Scientist: A leucine on a helix of the bacterial ribonuclease VapC faces two helices of a 74-residue minibinder.

The VapC target is: MTIFVDTGAWYGVADTSDRHHAAASRFYLAEAAPGRFVTSDLVMAEAWTLIASHLGRPAAVRFWETLRDARIPVLPVEATDIEAAWHIAQGFPDQDFSFTDCTSFALMERLGVTEAFAFDRHFLVYRYGANRQRAFRRRPS

The starting binder is: MKIKDMNEEQIKEKTFKFIEAGKDKEALRFLMEVQKSEQFKKLKKENIAFGYRINFLAEMLLIKGLEEEIKAEQ

A model of the two together, with the target as the first chain:
């Protein structure tokens, strides 16, 4: 089962001082395998930016190299995903979904990926499908 | 226990104990010794995913060391 990796999960593994570091590292140690994890180019950009801001550019470059070496697919967010993300944002005006969150939700729906490696509560709140009856499964849980 | 006598689960649990205790440098040193070992070569041939897990986490732990070296230069 493919798992989509969110920014907070990448950051949690990368920053040993992050409050989620132990949980993120444990989940990675338990679940990582070829073809198991995917992420998006927008998530990677967001994670790289946060790492550079908090840990410095050499750390962000190292993170990027590590994703390449682990052969984790970084999927392109397509124009159709951005259009769907716009409608997601409009449908949840009372939520503080980031632009990246909305594109992640859209991409996951398009690809049929139902599980996310994430810590953000937004992955628990978002609903989709007919009558908003479907939800993603946030891991670790 | 010596690395040559450890299985995948024992290596993961020792690594995790260091991480949970906030002993990141000790975790990194242990993983670097694992990476050099003949035991690691054997274990990753049997389970390629284990190799990816160990190498990735070791690289993430190195990020803190590079940051500390950069700070020391200033």
């Amino acid at each position: 089962m493919t798992i989509f990796v969110d920014t907070g999960a990448w950051y949690g593994v990368a920053d040993t001082s992050d409050r989620h570091h132990a949980a993120a590292s444990r989940f990675y140690l338990a679940e990582a395998a070829p073809g198991r994890f995917v992420t998006s180019d927008l998530v990677m950009a967001e994670a790289w930016t946060l790492i550079a801001s908090h840990l410095g550019r050499p750390a962000a470059v190292r993170f990027w190299e590590t994703l390449r070496d682990a052969r984790i697919p970084v999927l392109p967010v397509e124009a159709t995903d951005i259009e769907a993300a716009w409608h997601i944002a409009q449908g949840f005006p009372d939520q503080d979904f980031s632009f990246t969150d909305c594109t992640s939700f859209a991409l996951m729906e398009r690809l049929g990926v139902t599980e996310a490696f994430a810590f953000d509560r937004h992955f628990l709140v978002y609903r989709y499908g007919a009558n908003r009856q479907r939800a993603f499964r946030r891991r670790p849980s | 226990m010596k690395i040559k006598d450890m299985n995948e689960e024992q290596i993961k649990e020792k690594t995790f104990k260091f991480i949970e205790a906030g002993k990141d440098k000790e975790a990194l040193r242990f993983l670097m010794e694992v990476q050099k070992s003949e035991q690691f070569k054997k274990l990753k041939k049997e389970n390629i995913a284990f190799g990816y897990r160990i190498n990735f986490l070791a690289e993430m732990l190195l990020i803190k060391g590079l940051e500390e070296e950069i700070k020391a230069e200033q």

What surrounds that leucine?

Colleague: It is target Leu29, on a largely helical surface where nonpolar residues such as Trp10, Val13 and Tyr28 lie alongside charged ones. Each trial is compared with the parent sequence, meaning the best design so far. All structures here, and every gain, loss or tie, are computed rather than measured.

Scientist: What does L57E do, in binder helix 4?

Colleague: It is predicted to destabilize the complex greatly. Binder Leu57 rests against target Leu29, and with glutamate there is no reliable placement of the binder. Burying a charge against a hydrocarbon side chain is the likely cost.

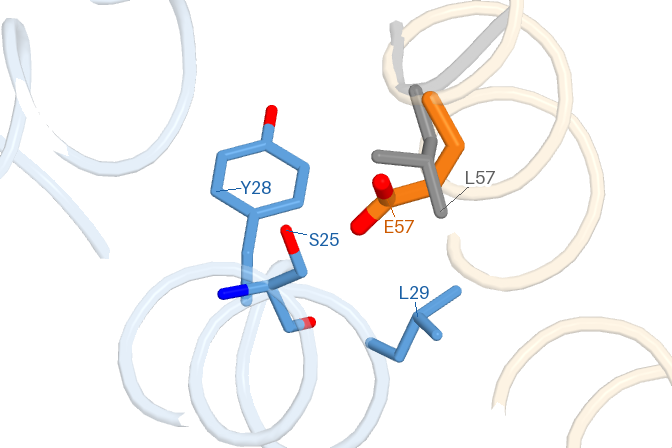
L57E is overlaid on the parent pose near target Ser25, Tyr28 and Leu29, with the old side chain gray, the new one orange and target residues blue. These views use one predicted model apiece and draw its polar contacts as dashes; the discussion ignores those that don't recur across predictions.

Scientist: And F56I, next door?

Colleague: That is predicted to stabilize the complex, and it enters the parent sequence. Binder Phe56 touches target Trp10, Tyr28, Thr66, Leu67 and Ala70; the smaller isoleucine keeps Tyr28 and Ala70 and adds Asp69. Meanwhile, binder Glu59 loses its salt bridge to target Arg62 and approaches the like-charged Asp69, so the contacts don't readily explain the gain.

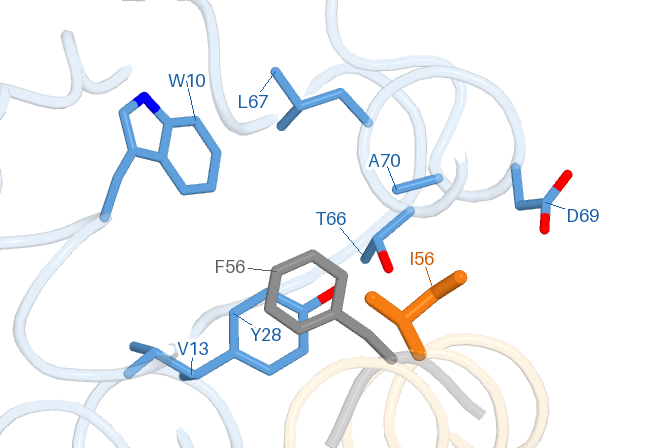
F56I is shown with target Trp10, Tyr28, Thr66, Leu67, Asp69 and Ala70.

Scientist: How does R53Q fare, on the same helix?

Colleague: It too is predicted to stabilize the complex and is carried forward. Binder Arg53 hydrogen-bonds to the backbone of target Leu29, Ala30 and Ala32, where a helix runs into a loop. Glutamine keeps the Leu29 and Ala32 bonds, and binder Lys12 gains one to the Leu29 backbone. A neutral amide may satisfy this backbone at a lower cost of shedding water.

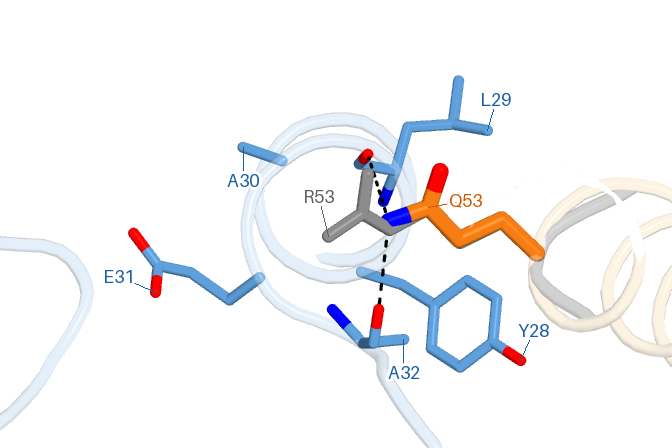
R53Q appears beside the target stretch from Tyr28 to Ala32.

Scientist: What about F16M, in binder helix 1?

Colleague: A large stabilization is predicted, and methionine joins the parent sequence. Phenylalanine contacts target Ala22 and Arg26; methionine keeps both and reaches Ser25 and Leu29, while binder Lys12 also settles against Leu29. The flexible chain probably follows the target helix better than a rigid ring.

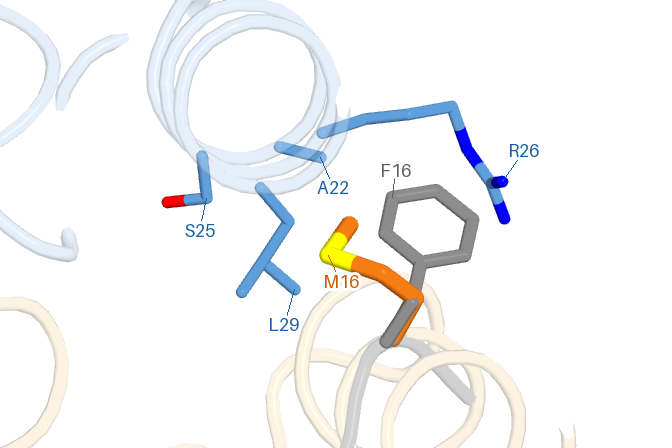
F16M is shown with target Ala22, Ser25, Arg26 and Leu29.

Scientist: Back in helix 4, what comes of E59V?

Colleague: It is predicted to destabilize the complex severely. Valine touches target Thr66 in place of glutamate's contact with Asp69. Removing that like-charge pairing sounds helpful, but binder Ile56 also loses target Asp69, binder Leu57 loses target Tyr28, and binder Glu13 loses its salt bridge. Valine's poor fit to helices may contribute.

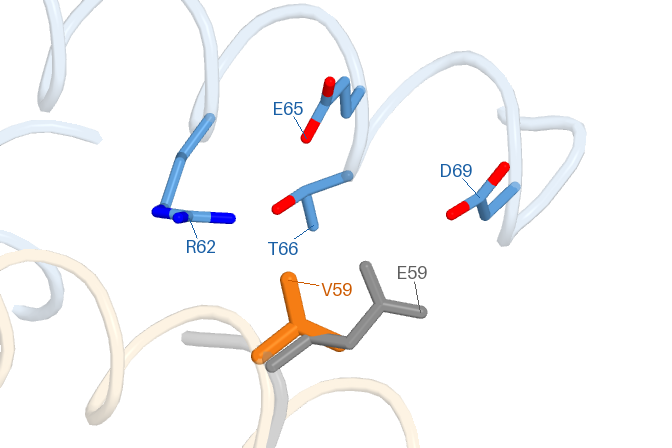
E59V is shown with target Arg62, Glu65, Thr66 and Asp69.

Scientist: And K64N, in the loop after helix 4?

Colleague: Predicted stability is about the same, so the parent sequence stands. Lysine makes a salt bridge to target Asp15, hydrogen-bonds to Thr16 and Ser17, and touches Leu55. Asparagine instead bonds to the backbone of target Ala14 and leans on Thr16. One polar arrangement seems to substitute for another.

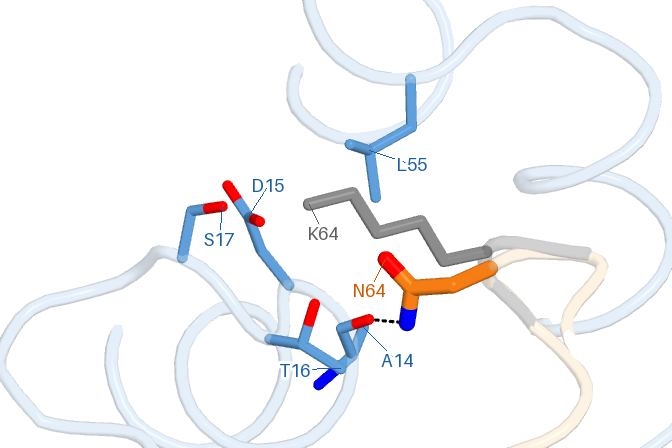
K64N appears with target Ala14 through Ser17 and Leu55.

Scientist: What if K45E, A49K and K64Q come together?

Colleague: The trial is predicted to be neutral, and none is kept. Binder position 45, in helix 3, has no lasting target contact either way, and position 49, in helix 4, still touches target Ala33. Binder Gln64 gives up the salt bridge but hydrogen-bonds to target Thr16 and lies against Asp15 and Leu55. Opposing effects could be hidden in the combination.

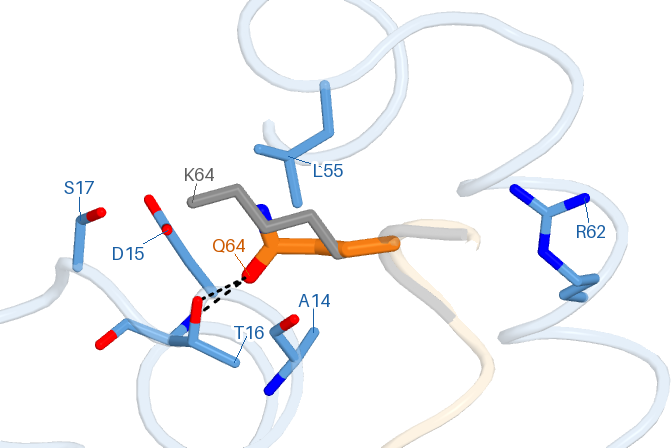
K64Q is shown with target Ala14 through Ser17, Leu55 and Arg62.

Scientist: What does K12W do in helix 1?

Colleague: The prediction is a sharp destabilization. Binder Lys12 lies along target Leu29 and hydrogen-bonds to its backbone, whereas the tryptophan variant cannot be positioned with confidence. A bulky ring presumably cannot copy a slender chain with a donor at its tip.

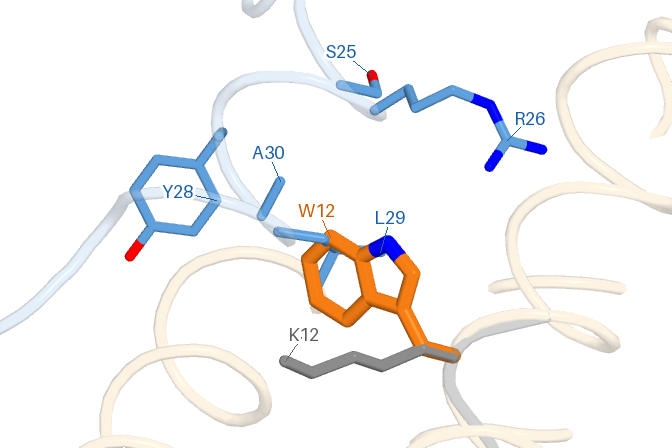
K12W is overlaid on the parent pose near target Ser25, Arg26, Tyr28, Leu29 and Ala30.

Scientist: How about A49M, I54V and M60L, all in helix 4?

Colleague: Together they are predicted to destabilize the complex. Binder position 49 still meets target Ala33, and position 54 only grazes target Leu29, as before. Binder Leu60 keeps methionine's contacts with target Val13, Tyr28 and Thr66 and adds Trp10. Elsewhere, binder Tyr52 loses target Ala70, and binder Gln53 shifts a backbone bond from target Leu29 to Ala30. No single substitution can be blamed.

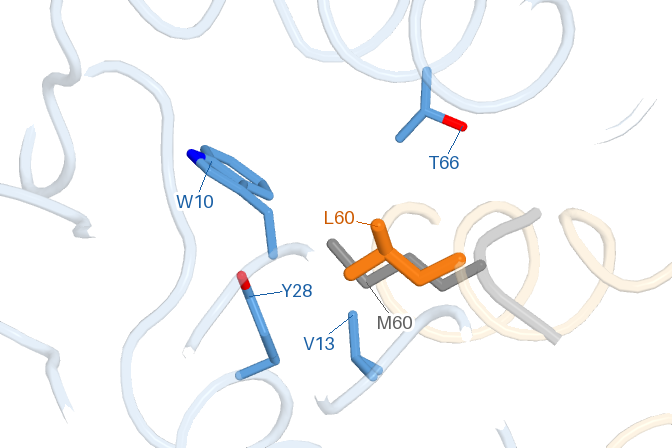
M60L is shown with target Trp10, Val13, Tyr28 and Thr66.

Scientist: What is the effect of E13Y, in helix 1?

Colleague: Little change is predicted, and it isn't adopted. Glutamate's salt bridge to target Arg26 disappears, and tyrosine finds no consistent partner, which suggests the bridge contributes little.

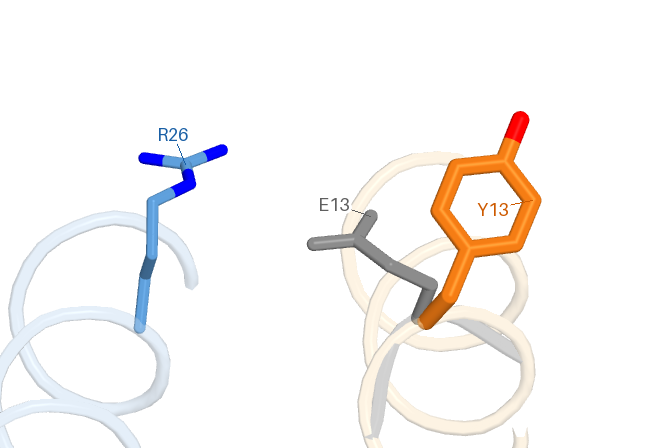
E13Y is shown with target Arg26.

Scientist: And E13M?

Colleague: It is predicted to leave stability essentially unchanged, so glutamate stays. Methionine likewise drops the bridge without engaging the target. Binder Glu20 also pairs with target Arg26 in the parent sequence, which may cushion the loss.

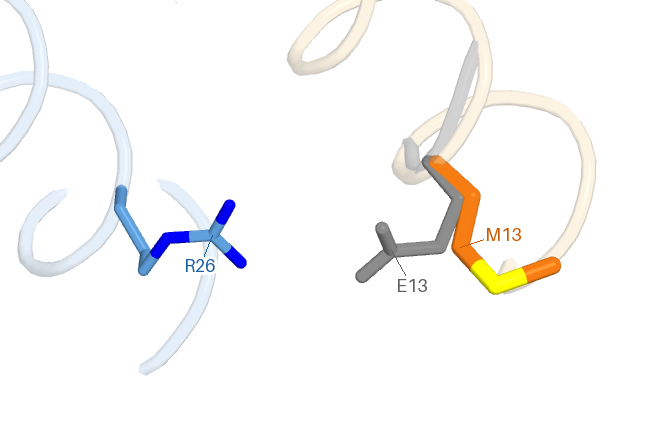
E13M appears near target Arg26.

Scientist: What happens with E59G?

Colleague: Glycine is predicted to destabilize the complex, though less than valine. Its backbone hydrogen-bonds to target Thr66, but the Asp69 contact goes, and binder Glu13, Ile56 and Leu57 suffer the same losses as with valine. Both replacements favor helices less than glutamate does, so this position may help hold helix 4 in shape.

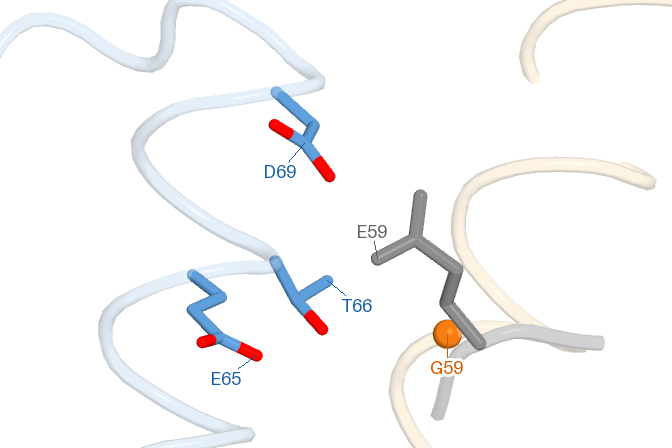
E59G is shown with target Glu65, Thr66 and Asp69.

Scientist: And E13D, which keeps the charge?

Colleague: The predicted effect is neutral, leaving the parent sequence as it is. The shorter aspartate doesn't maintain the bridge to target Arg26, another sign that this pairing is dispensable.

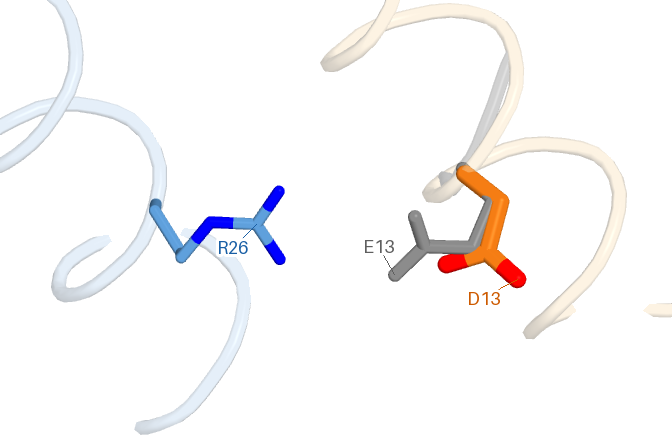
E13D is drawn with target Arg26.

Scientist: What about I63Q, at the end of helix 4?

Colleague: That substitution is predicted to destabilize the complex. Isoleucine nestles among target Ala14, Ala59, Arg62 and Phe63; glutamine trades this for a hydrogen bond to the Ala14 backbone. Binder Lys64 also loses its bonds to target Asp15 and Thr16. The patch appears to prefer a nonpolar side chain.

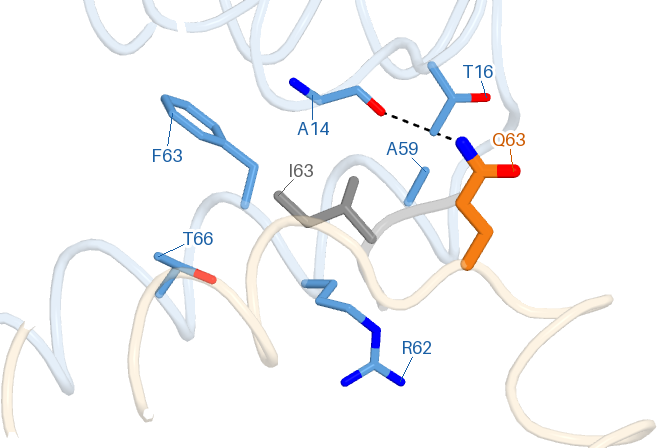
I63Q is shown with target Ala14, Thr16, Ala59, Arg62, Phe63 and Thr66.

Scientist: And M60Q, one turn earlier?

Colleague: It is predicted to destabilize the complex heavily, with no trustworthy pose. Binder Met60 lies against target Val13, Tyr28 and Thr66. Glutamine is similar in length, so the likely problem is burying its polar amide there.

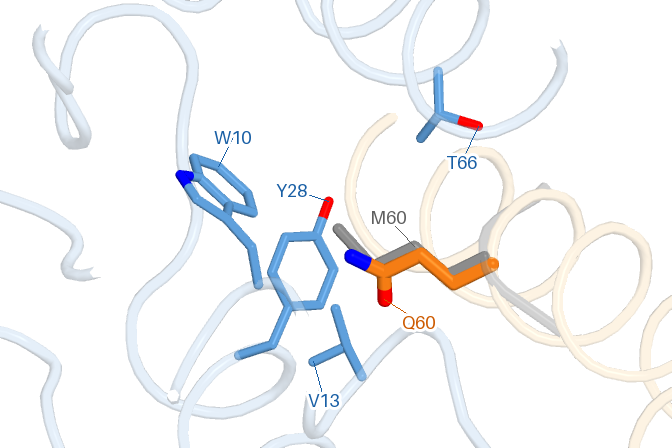
M60Q is overlaid on the parent pose near target Trp10, Val13, Tyr28 and Thr66.

Scientist: How does the trial with E20D, Q53M and I56V turn out?

Colleague: A large destabilization is predicted, and the binder's placement becomes uncertain. Aspartate in helix 1 may fall short of target Arg26, methionine cannot donate glutamine's hydrogen bonds to target Leu29 and Ala32, and valine offers less surface to target Tyr28, Asp69 and Ala70. Any of these could matter.

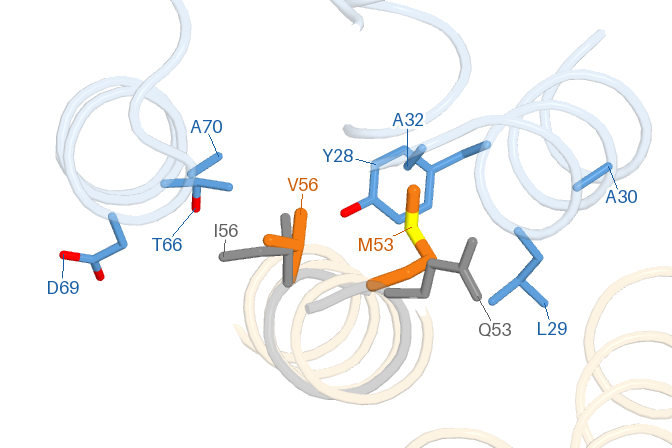
Q53M and I56V are overlaid on the parent pose near target Tyr28, Leu29, Ala32, Asp69 and Ala70.

Scientist: What does A49W do?

Colleague: It is predicted to destabilize the complex greatly. Alanine sits against target Ala33, and the tryptophan variant has no dependable pose. Lysine and methionine both preserve that contact in their combinations, so the target loop may admit a flexible chain but not a broad, rigid ring.

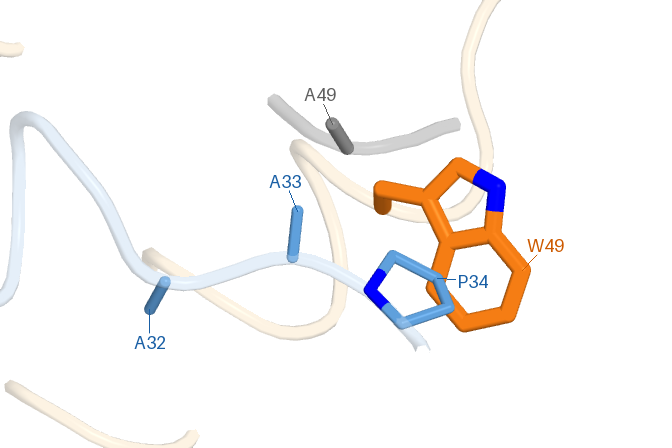
A49W is shown with target Ala32, Ala33 and Pro34.

Scientist: And I56F, L57I and L62K, along helix 4?

Colleague: This set is predicted to stabilize the complex and is kept. The restored binder Phe56 reaches target Trp10, Val13, Thr66 and Leu67, keeping Tyr28 but leaving Asp69 and Ala70. Binder Ile57 adds target Ser25 to Tyr28 and Leu29. Binder Lys62 rests against target Arg62, replacing a backbone hydrogen bond, and binder Glu59 regains its salt bridge to that arginine. The credit cannot be divided, and since F56I alone is favorable in the starting binder, the preference at position 56 may depend on its neighbors.

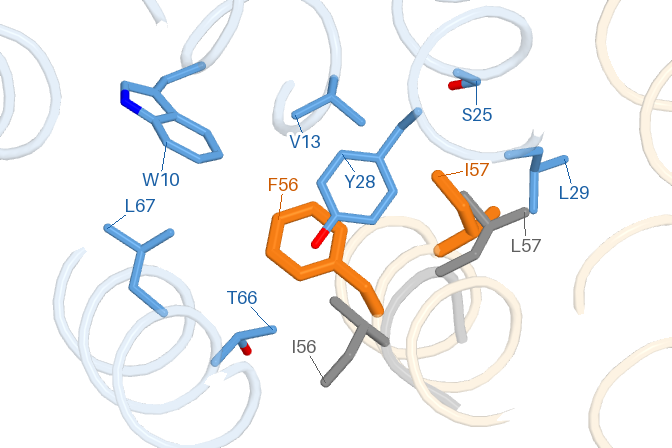
I56F and L57I are shown with target Trp10, Val13, Ser25, Tyr28, Leu29, Thr66 and Leu67.

Scientist: Which design is best overall?

Colleague: That one, which is predicted to form a far more stable complex than the start, with a confidently modelled interface. Its net substitutions are F16M, R53Q, L57I and L62K.

Its sequence is: MKIKDMNEEQIKEKTMKFIEAGKDKEALRFLMEVQKSEQFKKLKKENIAFGYQINFIAEMLKIKGLEEEIKAEQ

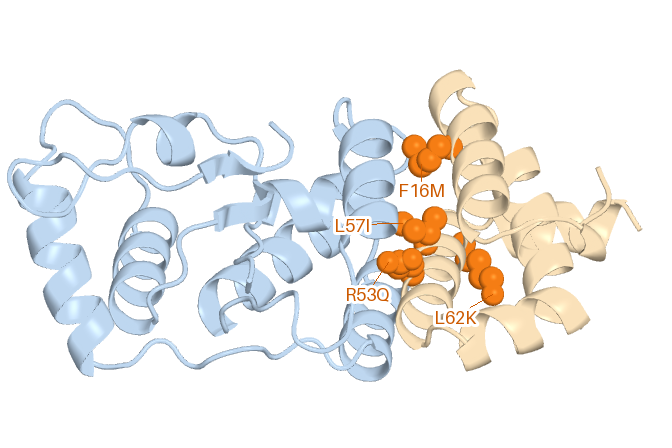
The whole final complex shows the target in pale blue and the binder in pale orange, with side chains that differ from the start as orange spheres.

Scientist: So what does this target want from a binder?

Colleague: The predictions favor a nonpolar face on binder helix 4: phenylalanine or isoleucine at 56 depending on context, isoleucine or leucine at 57, methionine at 60 and isoleucine at 63. Around target Leu29, they favor a flexible methionine at binder position 16, with binder Lys12 and Gln53 donating hydrogen bonds to the target backbone. Glutamate is preferred at binder position 59, while 13 tolerates varied side chains and 64 accepts other polar ones. On the binder, they argue against tryptophan at 12 or 49, valine or glycine at 59, a negative charge at 57, and a polar amide at 60 or 63.